# A nanobody against a pentapeptide repeat protein from Okeania

Let's begin with the surface the binder covers: a helix and a nearby loop on a pentapeptide repeat-containing protein from Okeania. The helix mixes hydrophobic and polar side chains, while the loop is acidic.

Here is the target: MRFVYSLTTTLLTVFWLTIPVFAQSKSNSMERIKTIQRLLSTYECQGCDLGEADLSEADLSEADLLGANLQKANLKGANLRGAILSGANLIEANLAGANLSGAIMHGTTMQKADLTDTNLSWADLYQAYMEKAKLNRANLSNANLNQAKLEQTDFCEATLPSGKKGDCSNDKK

And here is our starting nanobody: QVQLVETGGGLVQPGGSLRLSCTASGFKGRILLMTWYRQAPGKQRELVAVILTSDGATNYTDSVRGRFTISRDNTKNMVYLQMNSLKPEDTAVYYCNVNFTNSWGQGTQVTVSS

Numbering runs sequentially along each chain, with no antibody scheme. Every structure and every shift in binding we discuss is computed, not measured. Each trial makes replacements in the best design so far, the parent sequence, and is compared with it.

## CDR1 and CDR2 across the site

Trial 1 combines Arg30Asn, Leu33Ile and Leu52Tyr. The binder's Arg30 forms a salt bridge with target Asp54 and hydrogen bonds with Ser56 and Glu57. Its Leu33 rests on target Ile36 and Gln37, and its Leu52 on target Arg32, Ile33 and Ile36.

The variant ranks far worse and is dropped. It cannot be placed reliably on the target. Losing the salt bridge or crowding the helix could be responsible, but we cannot separate the replacements.

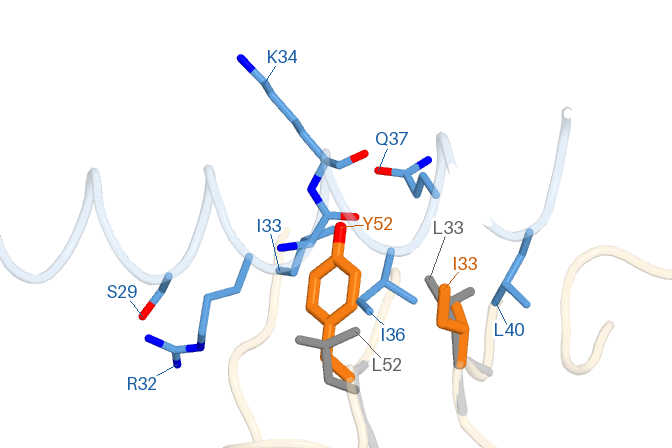
Leu52Tyr and Leu33Ile are overlaid on the parent pose, with old side chains gray, new ones orange, and target residues, including Ile33, Ile36 and Gln37, blue. Dashes in these pictures mark polar contacts in a single prediction; the text follows the consensus of the predictions, so the two can differ.

## CDR3 beside the helix

Trial 2 is Phe100Met, in CDR3, where the phenylalanine lies against target Gln37.

Predicted affinity increases sharply, and this becomes the parent sequence. Methionine reaches target Leu40 and Ser41 as well as Gln37. Its flexible chain probably follows the helix more comfortably than a rigid ring.

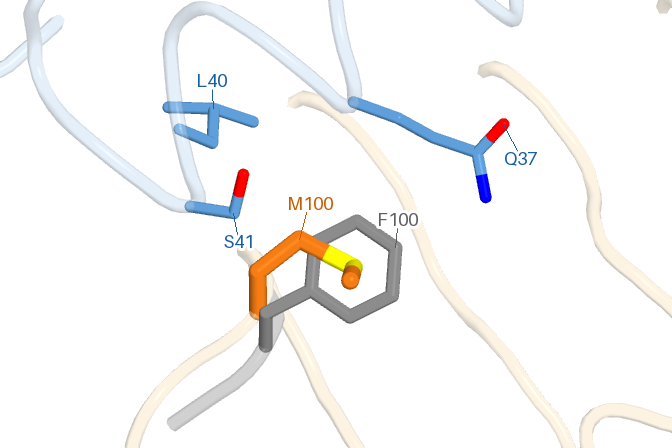
Phe100Met is shown with target Gln37, Leu40 and Ser41.

Next door, trial 3 makes Thr101Asn, replacing a residue with no consistent target contact.

It outperforms the parent sequence in silico, and we carry it forward. Asparagine makes no lasting contact either, so the contacts do not explain the gain.

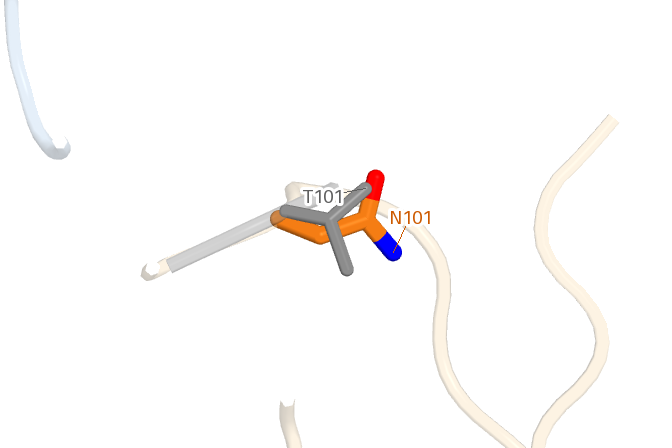
Thr101Asn appears with no target residue close enough to draw.

Trial 4 is Met100Phe, returning the ring to where methionine meets target Gln37, Leu40 and Ser41.

Predicted affinity decreases steeply, so methionine stays. Notice that phenylalanine now touches those same residues. Methionine's advantage therefore seems to lie in how well it fits, more than in which neighbours it reaches.

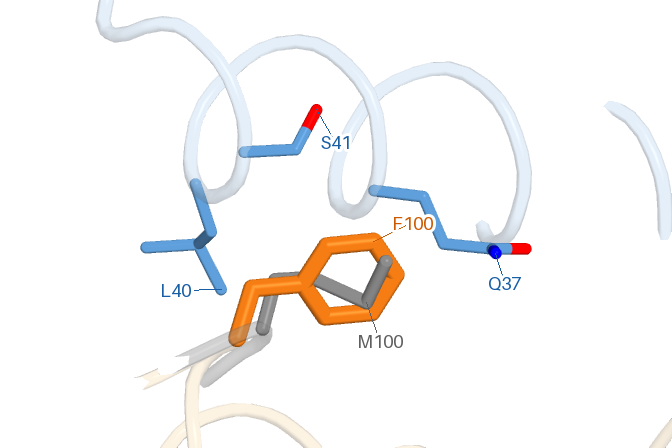
Met100Phe is shown beside target Gln37, Leu40 and Ser41.

## The helix face and the adjoining loop

Trial 5 takes us to CDR2 with Val50Leu. The valine sits against target Ile33.

This ranks worse and is set aside. Leucine adds contact with target Gln37, while binder Leu33 trades target Ile36 for Leu40. Leucine's shape may suit this spot less well, though the contacts give no clear reason.

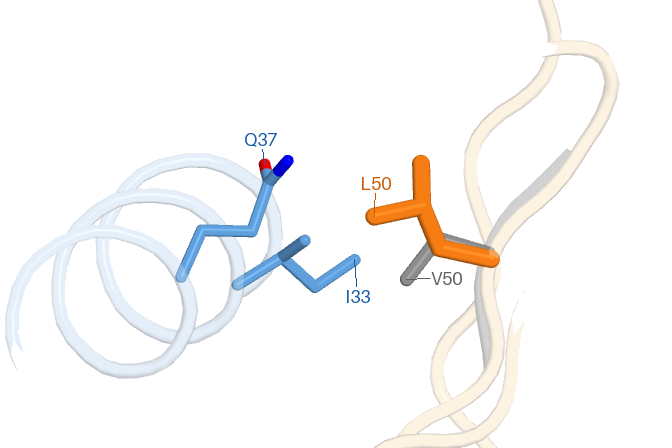
Val50Leu is drawn with target Ile33 and Gln37.

Trial 6 is Leu32Tyr, in CDR1. This leucine spans helix and loop, touching target Leu40, Leu55 and Ala58.

The replacement is predicted to be very harmful, and leucine stays. No dependable binding arrangement emerges. Plausibly, a broad ring with a polar tip is too much for this hydrophobic niche.

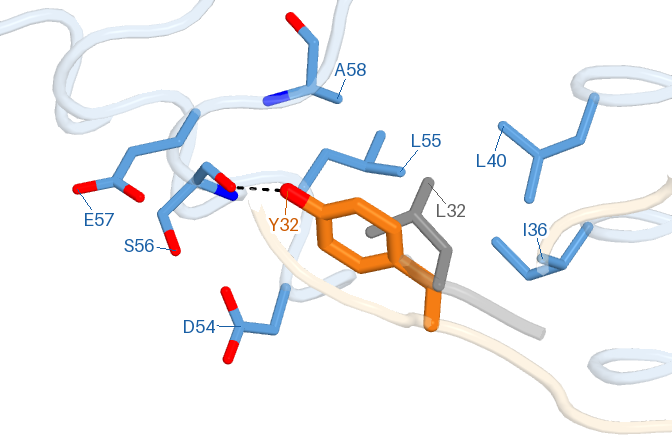
Leu32Tyr appears among target residues including Leu40, Leu55 and Ala58.

Trial 7, Val50Ile, revisits the CDR2 valine on target Ile33.

Predicted affinity is essentially unchanged, and the parent sequence keeps valine. Isoleucine also reaches target Gln37, and binder Leu33 gains target Leu40 without giving up Ile36. Additional contact alone is apparently not enough.

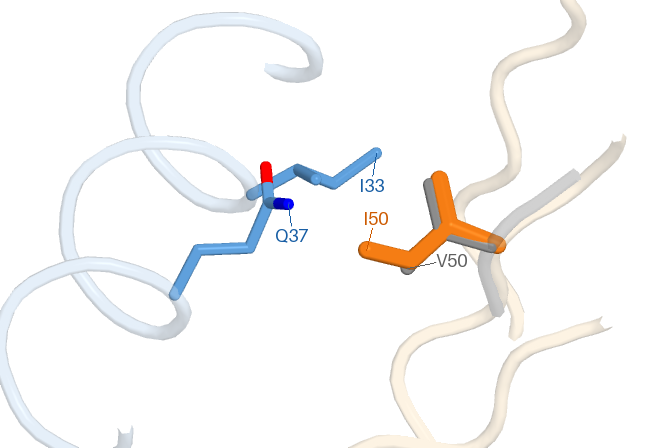
Val50Ile is shown against target Ile33 and Gln37.

Trial 8 changes CDR2 with Val50Gln, Thr58Asn and Asn59Val. Valine leans on target Ile33, which the threonine and asparagine only graze.

The combination ranks better and becomes the parent sequence. Binder Gln50 keeps target Ile33 and hydrogen bonds to Gln37. Binder Val59 settles against target Met30 and Ile33, while Asn58 stays at the margin. Binder Leu33 again swaps target Ile36 for Leu40, so that shift accompanies both a loss and a gain. The hydrogen bond and added hydrophobic cover may each help, but neither is tested alone.

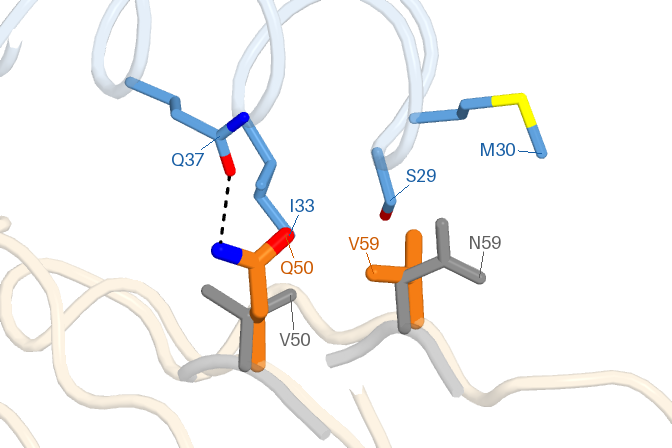
Asn59Val and Val50Gln appear with target Ser29, Met30, Ile33 and Gln37.

## CDR2 over the helix

Trial 9, Leu52Gly, removes the side chain lying across target Arg32, Ile33 and Ile36.

It underperforms badly in silico and is discarded. With no trustworthy model of the complex, we can only infer that lost packing, and perhaps a looser backbone, are to blame.

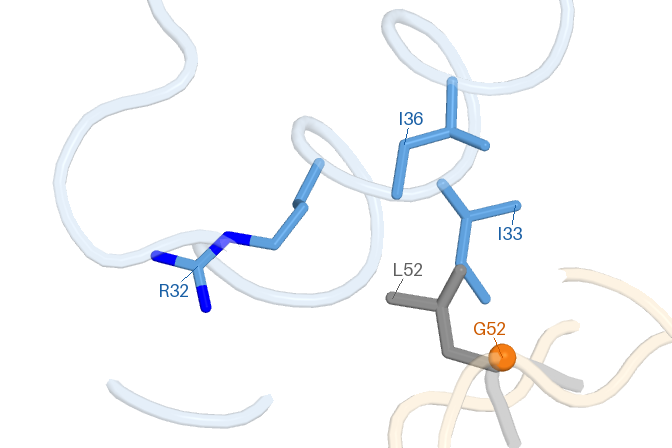
Leu52Gly is drawn beside target Arg32, Ile33 and Ile36.

Trial 10, Leu52Ala, puts a methyl group in place of that same leucine on the helix.

It ranks far worse, so leucine remains. Alanine merely brushes target Ile33 and Ile36. Elsewhere, binder Arg30 loses target Glu57, and binder Leu33 loses target Gln37. Binder Ser54 and Ala57 pick up target Ala53 and Arg32, respectively, but binder Arg65 approaches the similarly charged target Lys26. Leucine's bulk probably helps seat the whole nanobody.

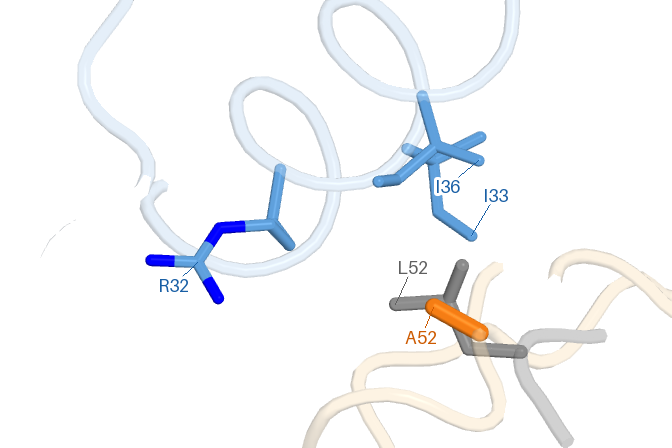
Leu52Ala is shown with target Arg32, Ile33 and Ile36.

Trial 11 is Asn58Asp, at a residue that just skims target Ser29 and Ile33.

This is predicted to be harmless but no improvement, and asparagine stays. Aspartate makes the same glancing contacts, suggesting that its charge sits too far out to matter.

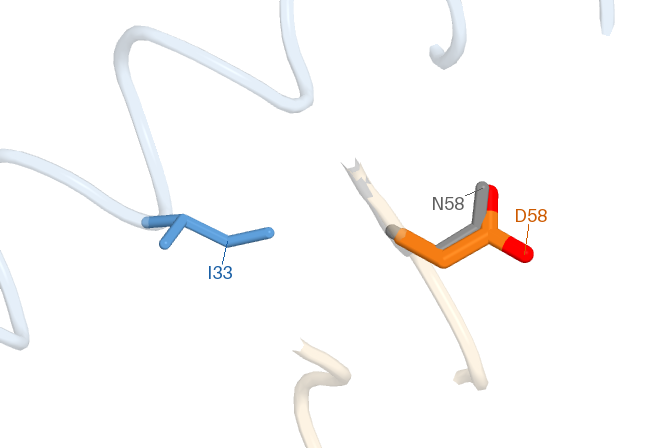
Asn58Asp appears near target Ile33.

## Where helix meets loop

Trial 12 brings together Leu32Ser, Leu33Trp and Asp55Leu. In the parent sequence, Leu32 touches target Leu40, Leu55 and Ala58; Leu33 meets target Gln37 and Leu40; and Asp55, in CDR2, forms a salt bridge with target Arg32.

Predicted affinity decreases greatly, and the variant is dropped. Its placement is uncertain. Lost hydrophobic contact, tryptophan's bulk and the missing charge pair are all candidate causes.

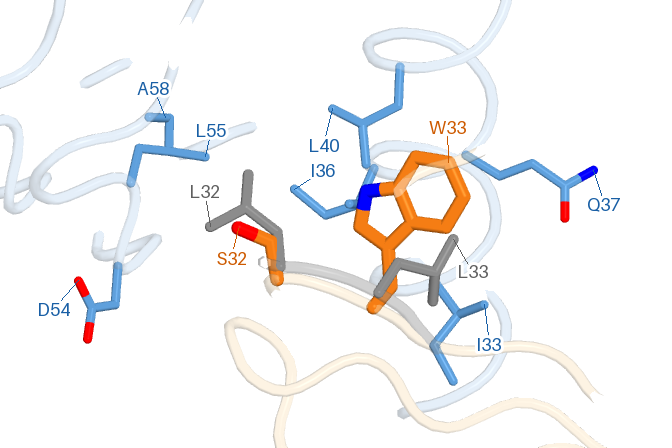
Leu33Trp and Leu32Ser are overlaid on the parent pose near target Gln37, Leu40, Leu55 and Ala58.

Trial 13, Leu32Ile, changes only the branching of the side chain against target Leu40, Leu55 and Ala58.

The two designs rank about equally, and leucine is retained. Isoleucine keeps target Leu55 and Ala58 but loses Leu40, while binder Leu33 regains target Ile36. A similarly sized aliphatic residue seems acceptable here.

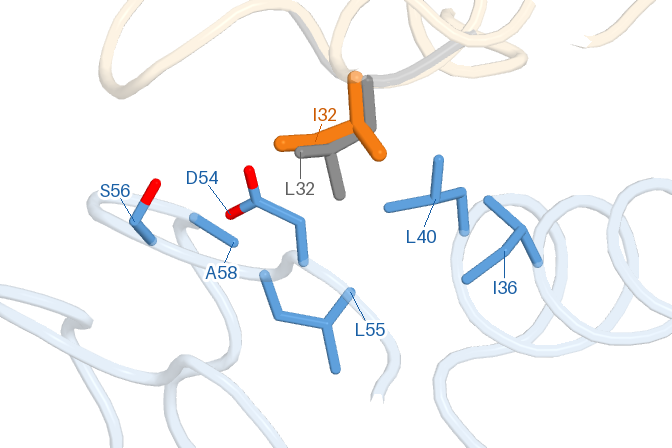
Leu32Ile is drawn with target Ile36, Leu40, Leu55 and Ala58.

Trial 14 combines Leu32Lys, Leu33Tyr and Asn58Lys. The leucines share target Leu40 at the junction of helix and loop, and the asparagine lightly touches target Ser29 and Ile33.

The variant underperforms heavily in silico and is not kept. No convincing complex is predicted. Burying lysine's charge at position 32 could be costly, although the other replacements may contribute.

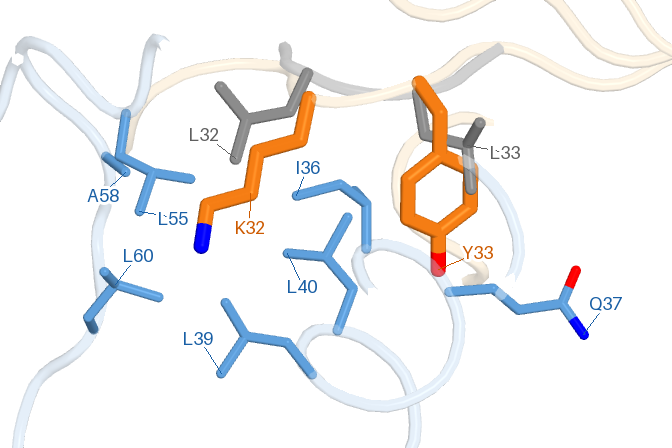
Leu33Tyr and Leu32Lys are superimposed on the parent pose beside target Gln37, Leu40, Leu55 and Ala58.

## The helix edge and the acidic loop

Trial 15 makes Gly29Glu in CDR1, with Ala57Gly and Asn58Pro in CDR2. The glycine grazes target Glu57, the alanine rests on target Ser29, and the asparagine skims target Ser29 and Ile33.

Together they are predicted to be very harmful, and the parent sequence stands. Lacking a reliable pose, we can only suspect repulsion between the glutamates or a distorted CDR2 backbone.

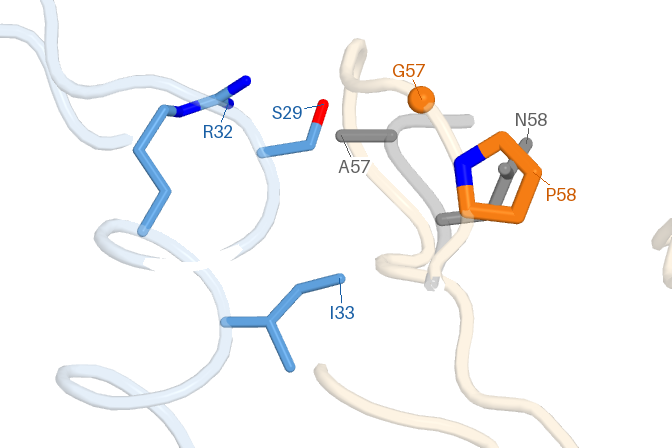
Ala57Gly and Asn58Pro are overlaid on the parent pose near target Ser29, Arg32 and Ile33.

Trial 16 is Arg30Ala with Gln50His and Asn58Leu. The arginine engages target Asp54, Ser56 and Glu57; the glutamine touches target Ile33 and hydrogen bonds to Gln37; the asparagine brushes the helix.

This ranks far worse and is set aside, with no clear binding position. Alanine cannot reproduce arginine's salt bridge, a plausible cause that this combination does not isolate.

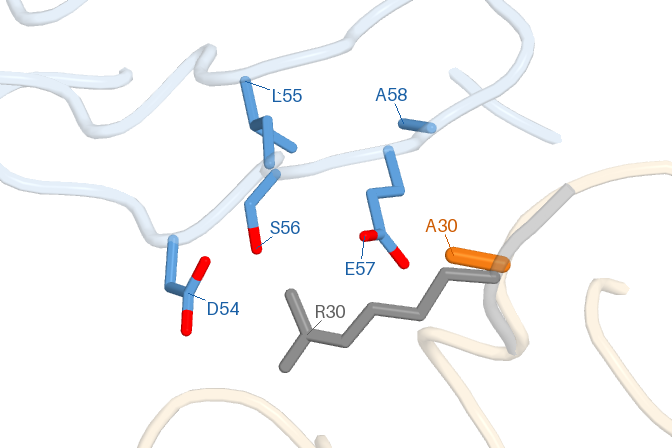
Arg30Ala is superimposed on the parent pose beside target Asp54, Ser56 and Glu57.

## The whole interface

The best design comes from trial 8. It carries Val50Gln, Thr58Asn, Asn59Val, Phe100Met and Thr101Asn, ranks far better than the start, and has a confidently predicted interface.

Its sequence is: QVQLVETGGGLVQPGGSLRLSCTASGFKGRILLMTWYRQAPGKQRELVAQILTSDGANVYTDSVRGRFTISRDNTKNMVYLQMNSLKPEDTAVYYCNVNMNNSWGQGTQVTVSS

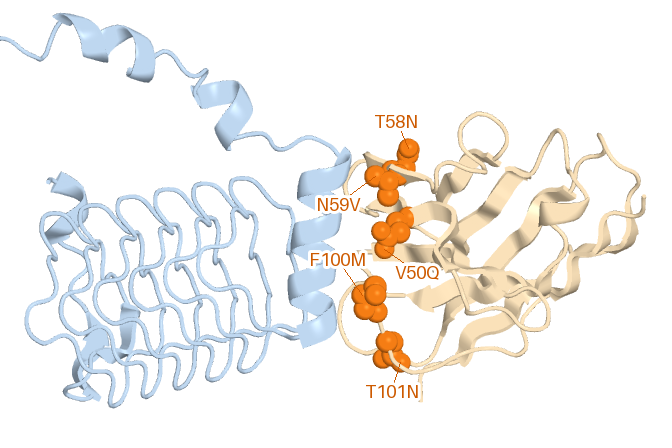
The final complex shows the target in pale blue and the binder in pale orange, with side chains that differ from the start as orange spheres.

So what does this target want? The predictions favor medium-sized hydrophobic side chains on the binder: leucine at 52 against the helix, leucine or isoleucine at 32 between helix and loop, and methionine over phenylalanine at 100. They also favor Asn101, for unexplained reasons, and Gln50, Asn58 and Val59 as a set, which offers target Gln37 a hydrogen bond and covers target Met30 and Ile33.

They support keeping binder Arg30 opposite the acidic loop, Asp55 opposite target Arg32, and Leu33 on the helix, although these are only ever replaced in combinations. And they argue against shrinking position 52, putting tyrosine at 32, or lengthening position 50 to leucine.